# Editing a nanobody against an Lrp/AsnC ligand binding domain

The target is an Lrp/AsnC ligand binding domain-containing protein from Rhodobacterales.

Target sequence: MSTCVFIQIRCKPGTTYRVAEEIALRELHSELYSTSGDFDLLMKVYIPGGEDVGKYINDRLLDIDGIERSLTTMTYKVF

Starting nanobody, numbered sequentially along the chain: DVQLVESGGGLVQPGGSLRLSCAYSGSTSSVKAVDWYRQAPGKERELVAGIILKGGGSADSTNYADSVKGRFTISRDSAKNTVYLQMNSLKPEDTAVYYCNARTVTGLELDSYWGQGTQVTVSS

The two are predicted to dock like this:
């Protein structure tokens, strides 16, 4: 059973396109959007059952250059 | 929070060497990677080198921009919470303000923190 999470990513100036391209190349996401507001990208990810969510995400984002900040939001119920 | 202080910049002739230091303090256990960026006048800040800090006896992972491979070496001293950039065979094109950037992991959050920069000038 997988867990669905949403990740907001703020990119360093001028890096948003490169960050999005790297996410796509690594096939990290099920969905990826550019967004307005304080963050630049919104990513939907399914995490395999039994994984530490924080570790799983951070291990896969840490080596992507250009990320200023990311926040992972857990989900619990689909309506 | 993490604070970073760069040092070691200066004026050097082409072909010379400098070693930059990035000392970080504060919530140092959260620091998982440190990168060096540089920004030349009129240009965008660009990645120079990065190091991912591995624990448990694993070797750190490093990466370099193509323009500096073979000339620059990134390293760290975990006992001092300091990352170094050894710059050899310096060229006028390496003239820039050099910034270190610490990337941190706390729970479900990645963040980054910047130093104020150190000037490197390569000129005859």

All structures and binding effects here are computed rather than measured, and may be mistaken.

## Design 1: L110F/S112I

L110F/S112I is predicted to destabilize the complex severely. In the parent sequence, both CDR3 residues form backbone hydrogen bonds with a target strand. Leu110 also rests against the target's Asn58, Leu61 and Ser70, while Ser112 bonds to Glu68. The edited binder finds no reliable docking position, perhaps because bulkier side chains crowd this pairing.

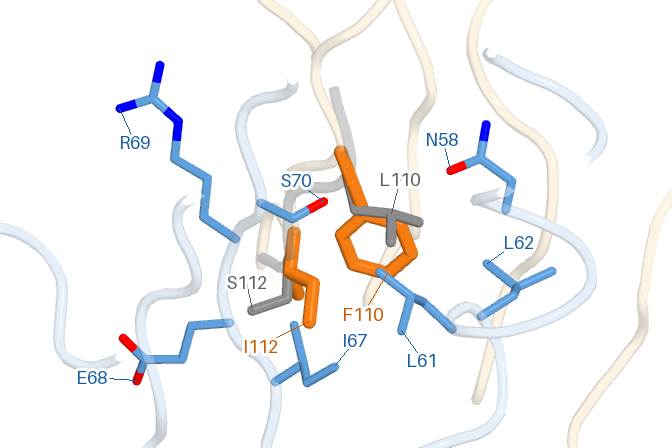
L110F/S112I near target Asn58, Leu61, Glu68 and Ser70, with old side chains gray, new ones orange and target residues blue. Only one of the repeated predictions is pictured each time, with dashes for its possible hydrogen bonds; some don't hold up in repeat predictions, and the text doesn't count them.

## Design 2: L108Y/L110Y

The L108Y/L110Y substitution reduces predicted affinity. Both CDR3 tyrosines keep their backbone bonds, and Tyr108 adds target Gly54 to the leucine's partners, Val53, Thr72 and Met74. Tyr110, however, leaves the target's Asn58 and Leu61 for Leu62 and residues 67–69, and binder Gly107 loses its bond to Asn58. The rings may displace the loop from the target helix.

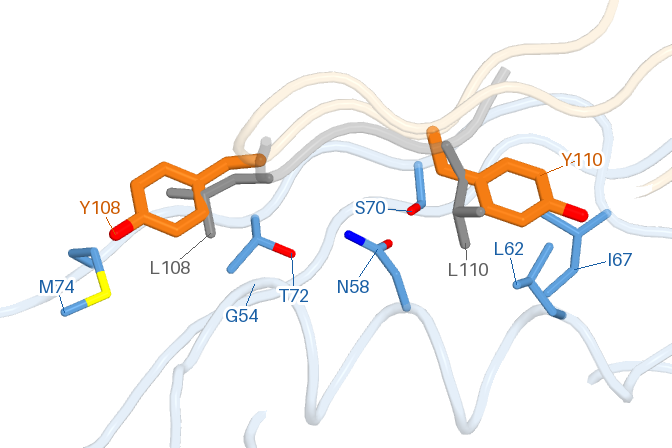
L108Y/L110Y beside target Gly54, Leu62, Ser70 and Thr72.

## Design 3: V105L/D111Y

Edited by V105L/D111Y, the binder is expected to bind far less strongly. In the parent's CDR3, Val105 touches target Asn58 and Asp111 forms a salt bridge with target Arg69. Both side chains grow and the charge disappears, but with no dependable model of the complex, the cause stays open.

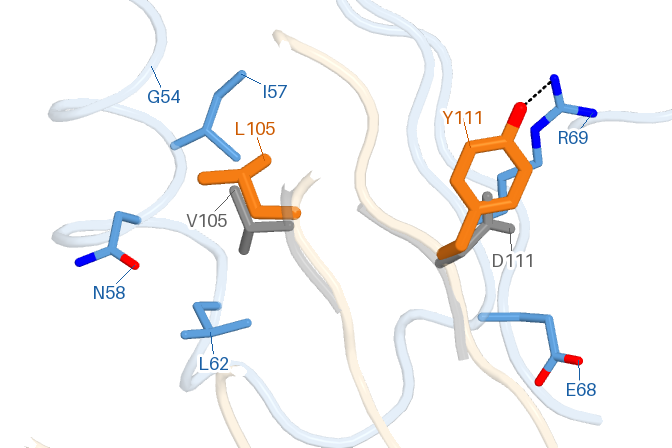
V105L/D111Y beside target Asn58 and Arg69.

## Design 4: N101S/L110F

N101S/L110F appears highly unfavorable to predicted binding. It shortens CDR3 Asn101, which hydrogen-bonds to target Lys12, and again puts a ring at 110. No convincing complex emerges. Phe110 is shared with design 1, making it a suspect, although it is never tested alone.

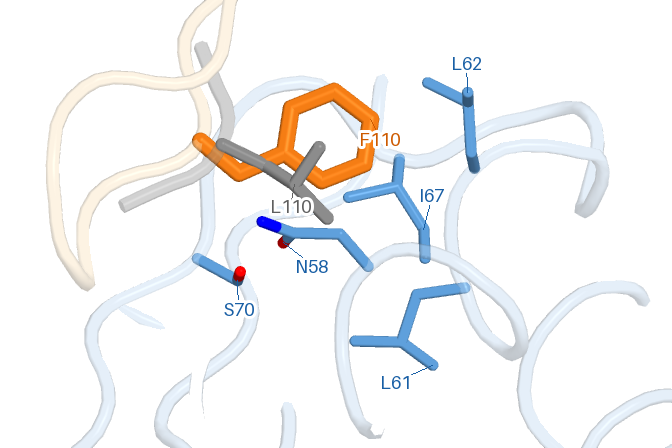
L110F among target Asn58, Leu61, Leu62 and Ser70.

## Design 5: V105I/G107L/L110N

V105I/G107L/L110N greatly destabilizes the modelled complex, leaving its geometry uncertain. All three parent residues contact target Asn58, Gly107 through its backbone. Leucine may restrict a conformation that glycine permits, and asparagine is a polar replacement for the leucine beside target Leu61.

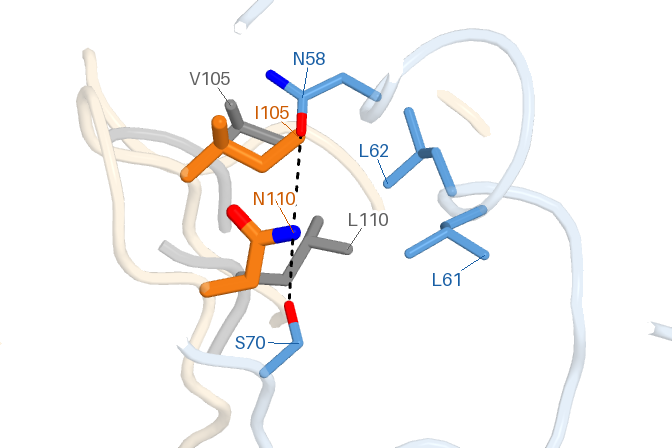
V105I and L110N near target Asn58, Leu61 and Ser70.

## Design 6: R103N/D111E

The R103N/D111E substitution lowers computed affinity. CDR3 Arg103 lies against target Leu62 and bonds to its backbone, whereas the shorter Asn103 only grazes Leu62 and Ile67. Glu111 still touches target Arg69 but forms no salt bridge despite its charge. Binder Leu110 also loses side-chain packing with target Ser70. Lost reach at 103 is a plausible contributor.

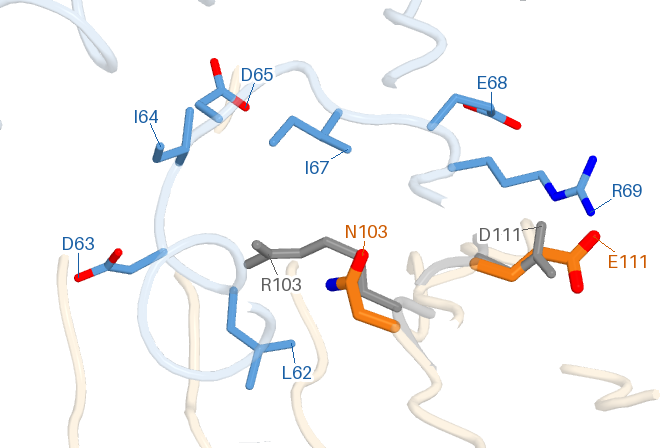
R103N/D111E beside target Leu62, Ile67 and Arg69.

## Design 7: S30K/D111R

With S30K/D111R, the binder is predicted to bind about as strongly as the parent sequence, which is retained. CDR1 position 30 has no lasting target contact either way. Arg111 lies against target Arg69, replacing attraction with like charges. Binder Asn101 loses its bond to target Lys12, and Leu110 loses packing with target Asn58 and Ser70. The contacts do not explain this tolerance, but it suggests that the Asp111 salt bridge is dispensable.

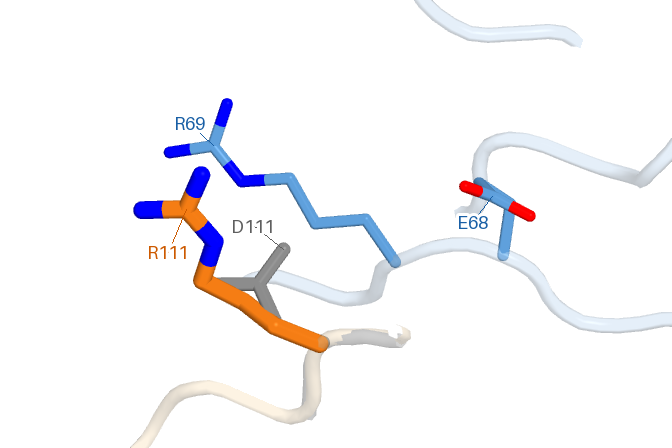
D111R beside target Glu68 and Arg69.

## Design 8: D111Q/S112A

In the parent sequence, D111Q/S112A is favorable to predicted binding. Gln111 gives up the salt bridge but stays against target Arg69 and bonds to the backbone of target Glu68. Ala112 loses the hydroxyl's bonds while keeping its backbone bond and packing with Glu68.

In the framework, Tyr37 moves from target Lys12 to hydrogen-bond with target Asp65, which no longer lies near binder Asp35 or Leu47. Relief of acid–acid repulsion may help, although binder Arg45 now approaches the like-charged Lys12. This design becomes the parent sequence.

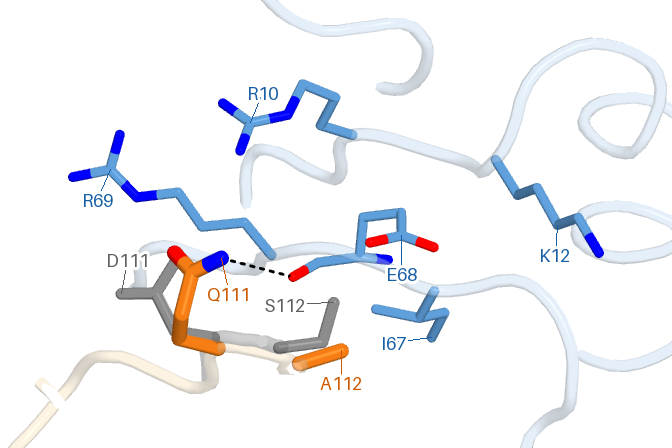
D111Q/S112A beside target Lys12, Glu68 and Arg69.

## Design 9: I52Y/L110H/A112Y

I52Y/L110H/A112Y is computed to destabilize the complex sharply, and no trustworthy binding mode remains. CDR2 Ile52 only brushes target Leu62 and Asp63 in the parent. Leu110 nestles against target Leu61 and Leu62, and Ala112 against Glu68. Rings at these two strand-pairing positions may be hard to accommodate.

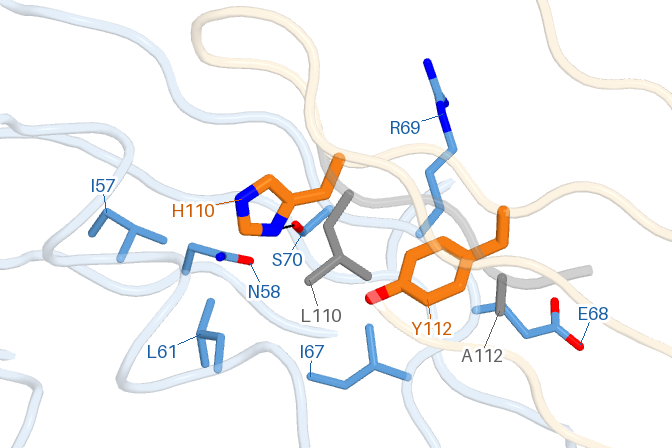
L110H and A112Y near target Leu61, Glu68 and Ser70.

## Design 10: K32R/I52R/R103K

The K32R/I52R/R103K substitution enhances predicted affinity. Arg52 turns a marginal contact into packing with target Leu62 and a salt bridge with Asp63. CDR1 Arg32 and CDR3 Lys103 both maintain contact with Leu62, though Lys103 lacks the former bond to its backbone. Long basic side chains can cover a leucine while reaching nearby acids, so Arg52 is the likeliest contributor, though it is not isolated. All three edits are carried forward.

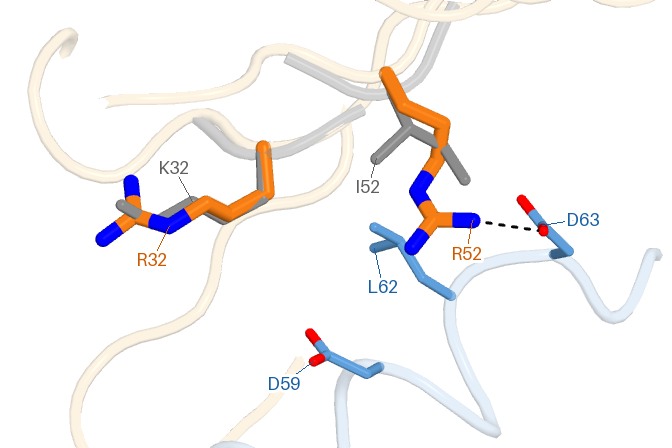
K32R and I52R beside target Asp59, Leu62 and Asp63.

## Design 11: L108F/L110Q

Carrying L108F/L110Q, the binder is expected to bind less strongly. Phe108 adds target Val53 and Gly54 to its contacts with Thr72 and Met74, while Gln110 keeps target Leu62 but loses Leu61. The backbone bonds survive, and binder Lys103 gains one to Leu62. The added contacts may not repay the loss of hydrophobic packing at 110.

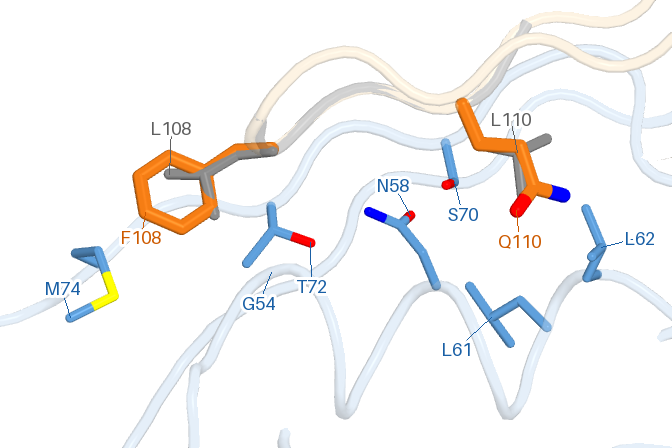
L108F/L110Q near target Gly54, Leu61, Leu62 and Met74.

## Design 12: L108V/L110V

L108V/L110V proves strongly unfavorable to modelled binding. Both valines preserve the strand pairing, but Val108 loses target Met74 and Val110 trades target Leu61 and Leu62 for Asn58. Binder Arg32 also leaves Leu62. New bonds from binder Arg45 to target Asp65 and from Lys103 to Leu62 do not compensate. Valine is probably too short to reach these hydrophobic surfaces.

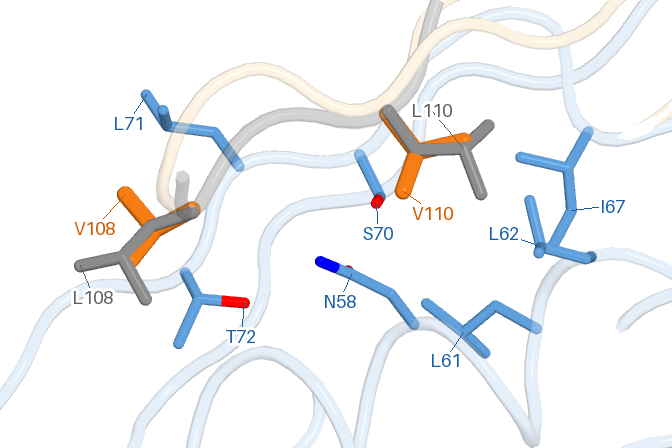
L108V/L110V near target Asn58, Leu61, Leu62 and Thr72.

## Design 13: A33R/N101Q

A33R/N101Q is predicted to stabilize the complex. CDR1 Ala33 touches only target Leu62, whereas Arg33 also reaches Asp63 and forms a salt bridge. Position 101, by now without a steady partner, makes faint contact with target Ile67 and Glu68 as glutamine. Binder Arg52 gains a salt bridge and a backbone contact with target Asp59, and Lys103 bonds to the Leu62 backbone. Better charge matching probably explains the gain, and this design becomes the parent sequence.

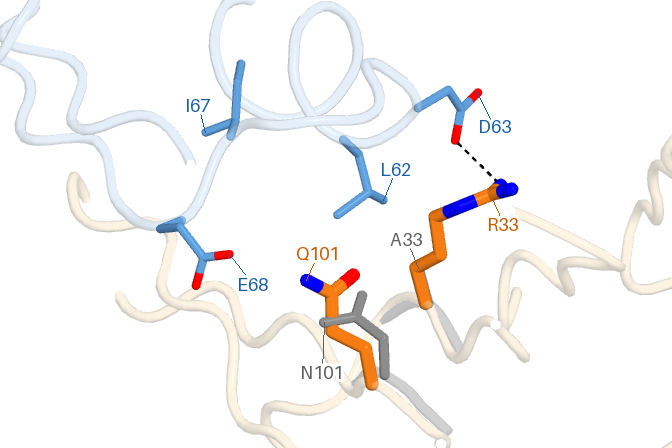
A33R/N101Q beside target Leu62, Asp63, Ile67 and Glu68.

## Design 14: R32F/R33A

The R32F/R33A substitution drastically reduces computed affinity, and the binder cannot be placed with confidence. It removes both CDR1 arginines from target Leu62, along with Arg33's salt bridge to Asp63. Earlier parents dock with Ala33, so the ring at 32, or the combined loss of charge, may be responsible.

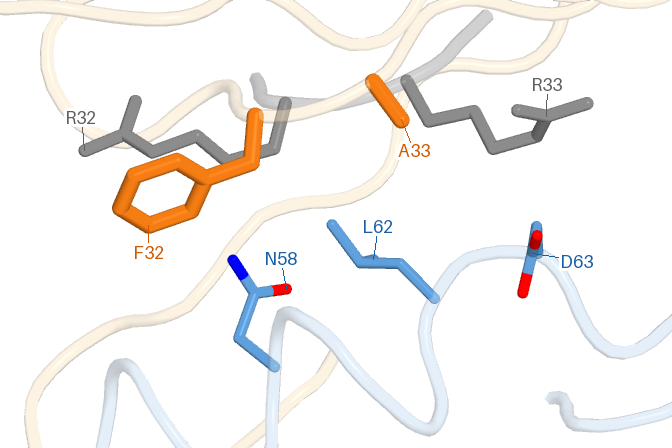
R32F/R33A near target Asn58, Leu62 and Asp63.

## Design 15: L108V/L110Y

With L108V/L110Y, the binder is predicted to bind much less strongly. It shortens the leucine touching target Thr72 and Met74 and enlarges the one touching Leu61 and Leu62. No credible complex results. Each edit has appeared in another weakened design, consistent with a close fit for leucine at both sites.

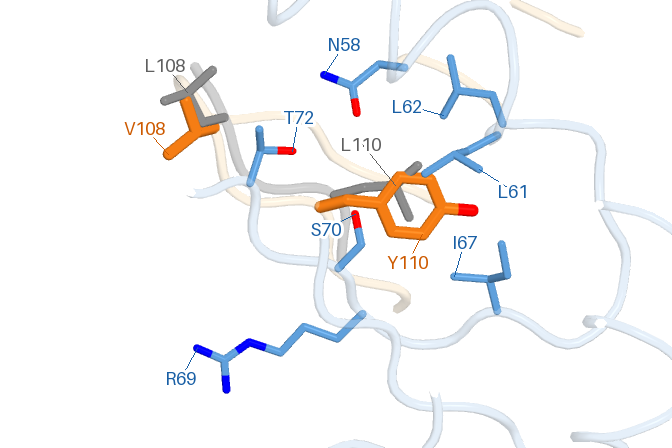
L108V/L110Y near target Leu61, Leu62, Ser70 and Thr72.

## Design 16: V105H/L108Y

Placed in the parent sequence, V105H/L108Y is very unfavorable to predicted binding. His105 keeps target Asn58 and adds Gly54, while Tyr108 keeps its contacts and adds target Val53. Binder Gly107 loses its backbone bond to Asn58, as in design 2, which also carries Tyr108. The loop may be distorted, though the contacts hardly explain so large a drop.

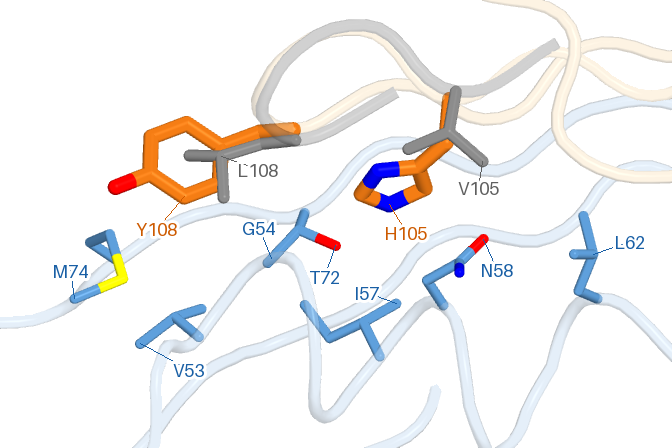
V105H/L108Y near target Val53, Gly54, Asn58 and Met74.

## What the target favors

Design 13 is the best overall, with a confidently modelled interface and far better predicted binding than the start. It carries K32R/A33R/I52R/N101Q/R103K/D111Q/S112A.

Final sequence: DVQLVESGGGLVQPGGSLRLSCAYSGSTSSVRRVDWYRQAPGKERELVAGIRLKGGGSADSTNYADSVKGRFTISRDSAKNTVYLQMNSLKPEDTAVYYCQAKTVTGLELQAYWGQGTQVTVSS

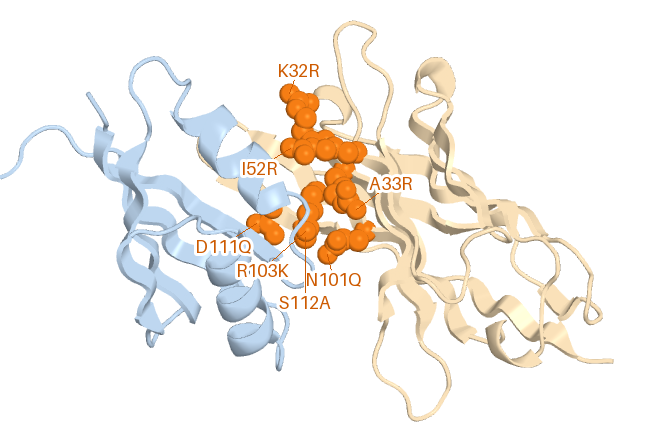
The final complex, with the target pale blue, the binder pale orange and side chains that differ from the start as orange spheres.

The predictions favor a CDR3 that pairs with the target strand, through backbone bonds from binder 108, 110 and 112 to target Thr72, Ser70 and Glu68. Leucine suits both 108, against target Met74, and 110, against Leu61 and Leu62. Neutral Gln111 and small Ala112 complete this stretch, with binder Glu109 supplying the salt bridge to target Arg69. Val105 and Gly107 hold the loop against target Asn58.

Around target Leu62, the models favor long basic side chains at binder 32, 33, 52 and 103, with Arg33 reaching target Asp63 and Arg52 reaching both Asp59 and Asp63. Framework Tyr37, Glu44 and Trp114 add bonds to target Asp65, Arg18 and Glu68, respectively.

Because edits come in groups, individual effects remain inferences. The predictions nonetheless argue against replacing either leucine, enlarging 105, 107 or 112, or stripping positive charge from the binder face that meets the target's Asp59 and Asp63.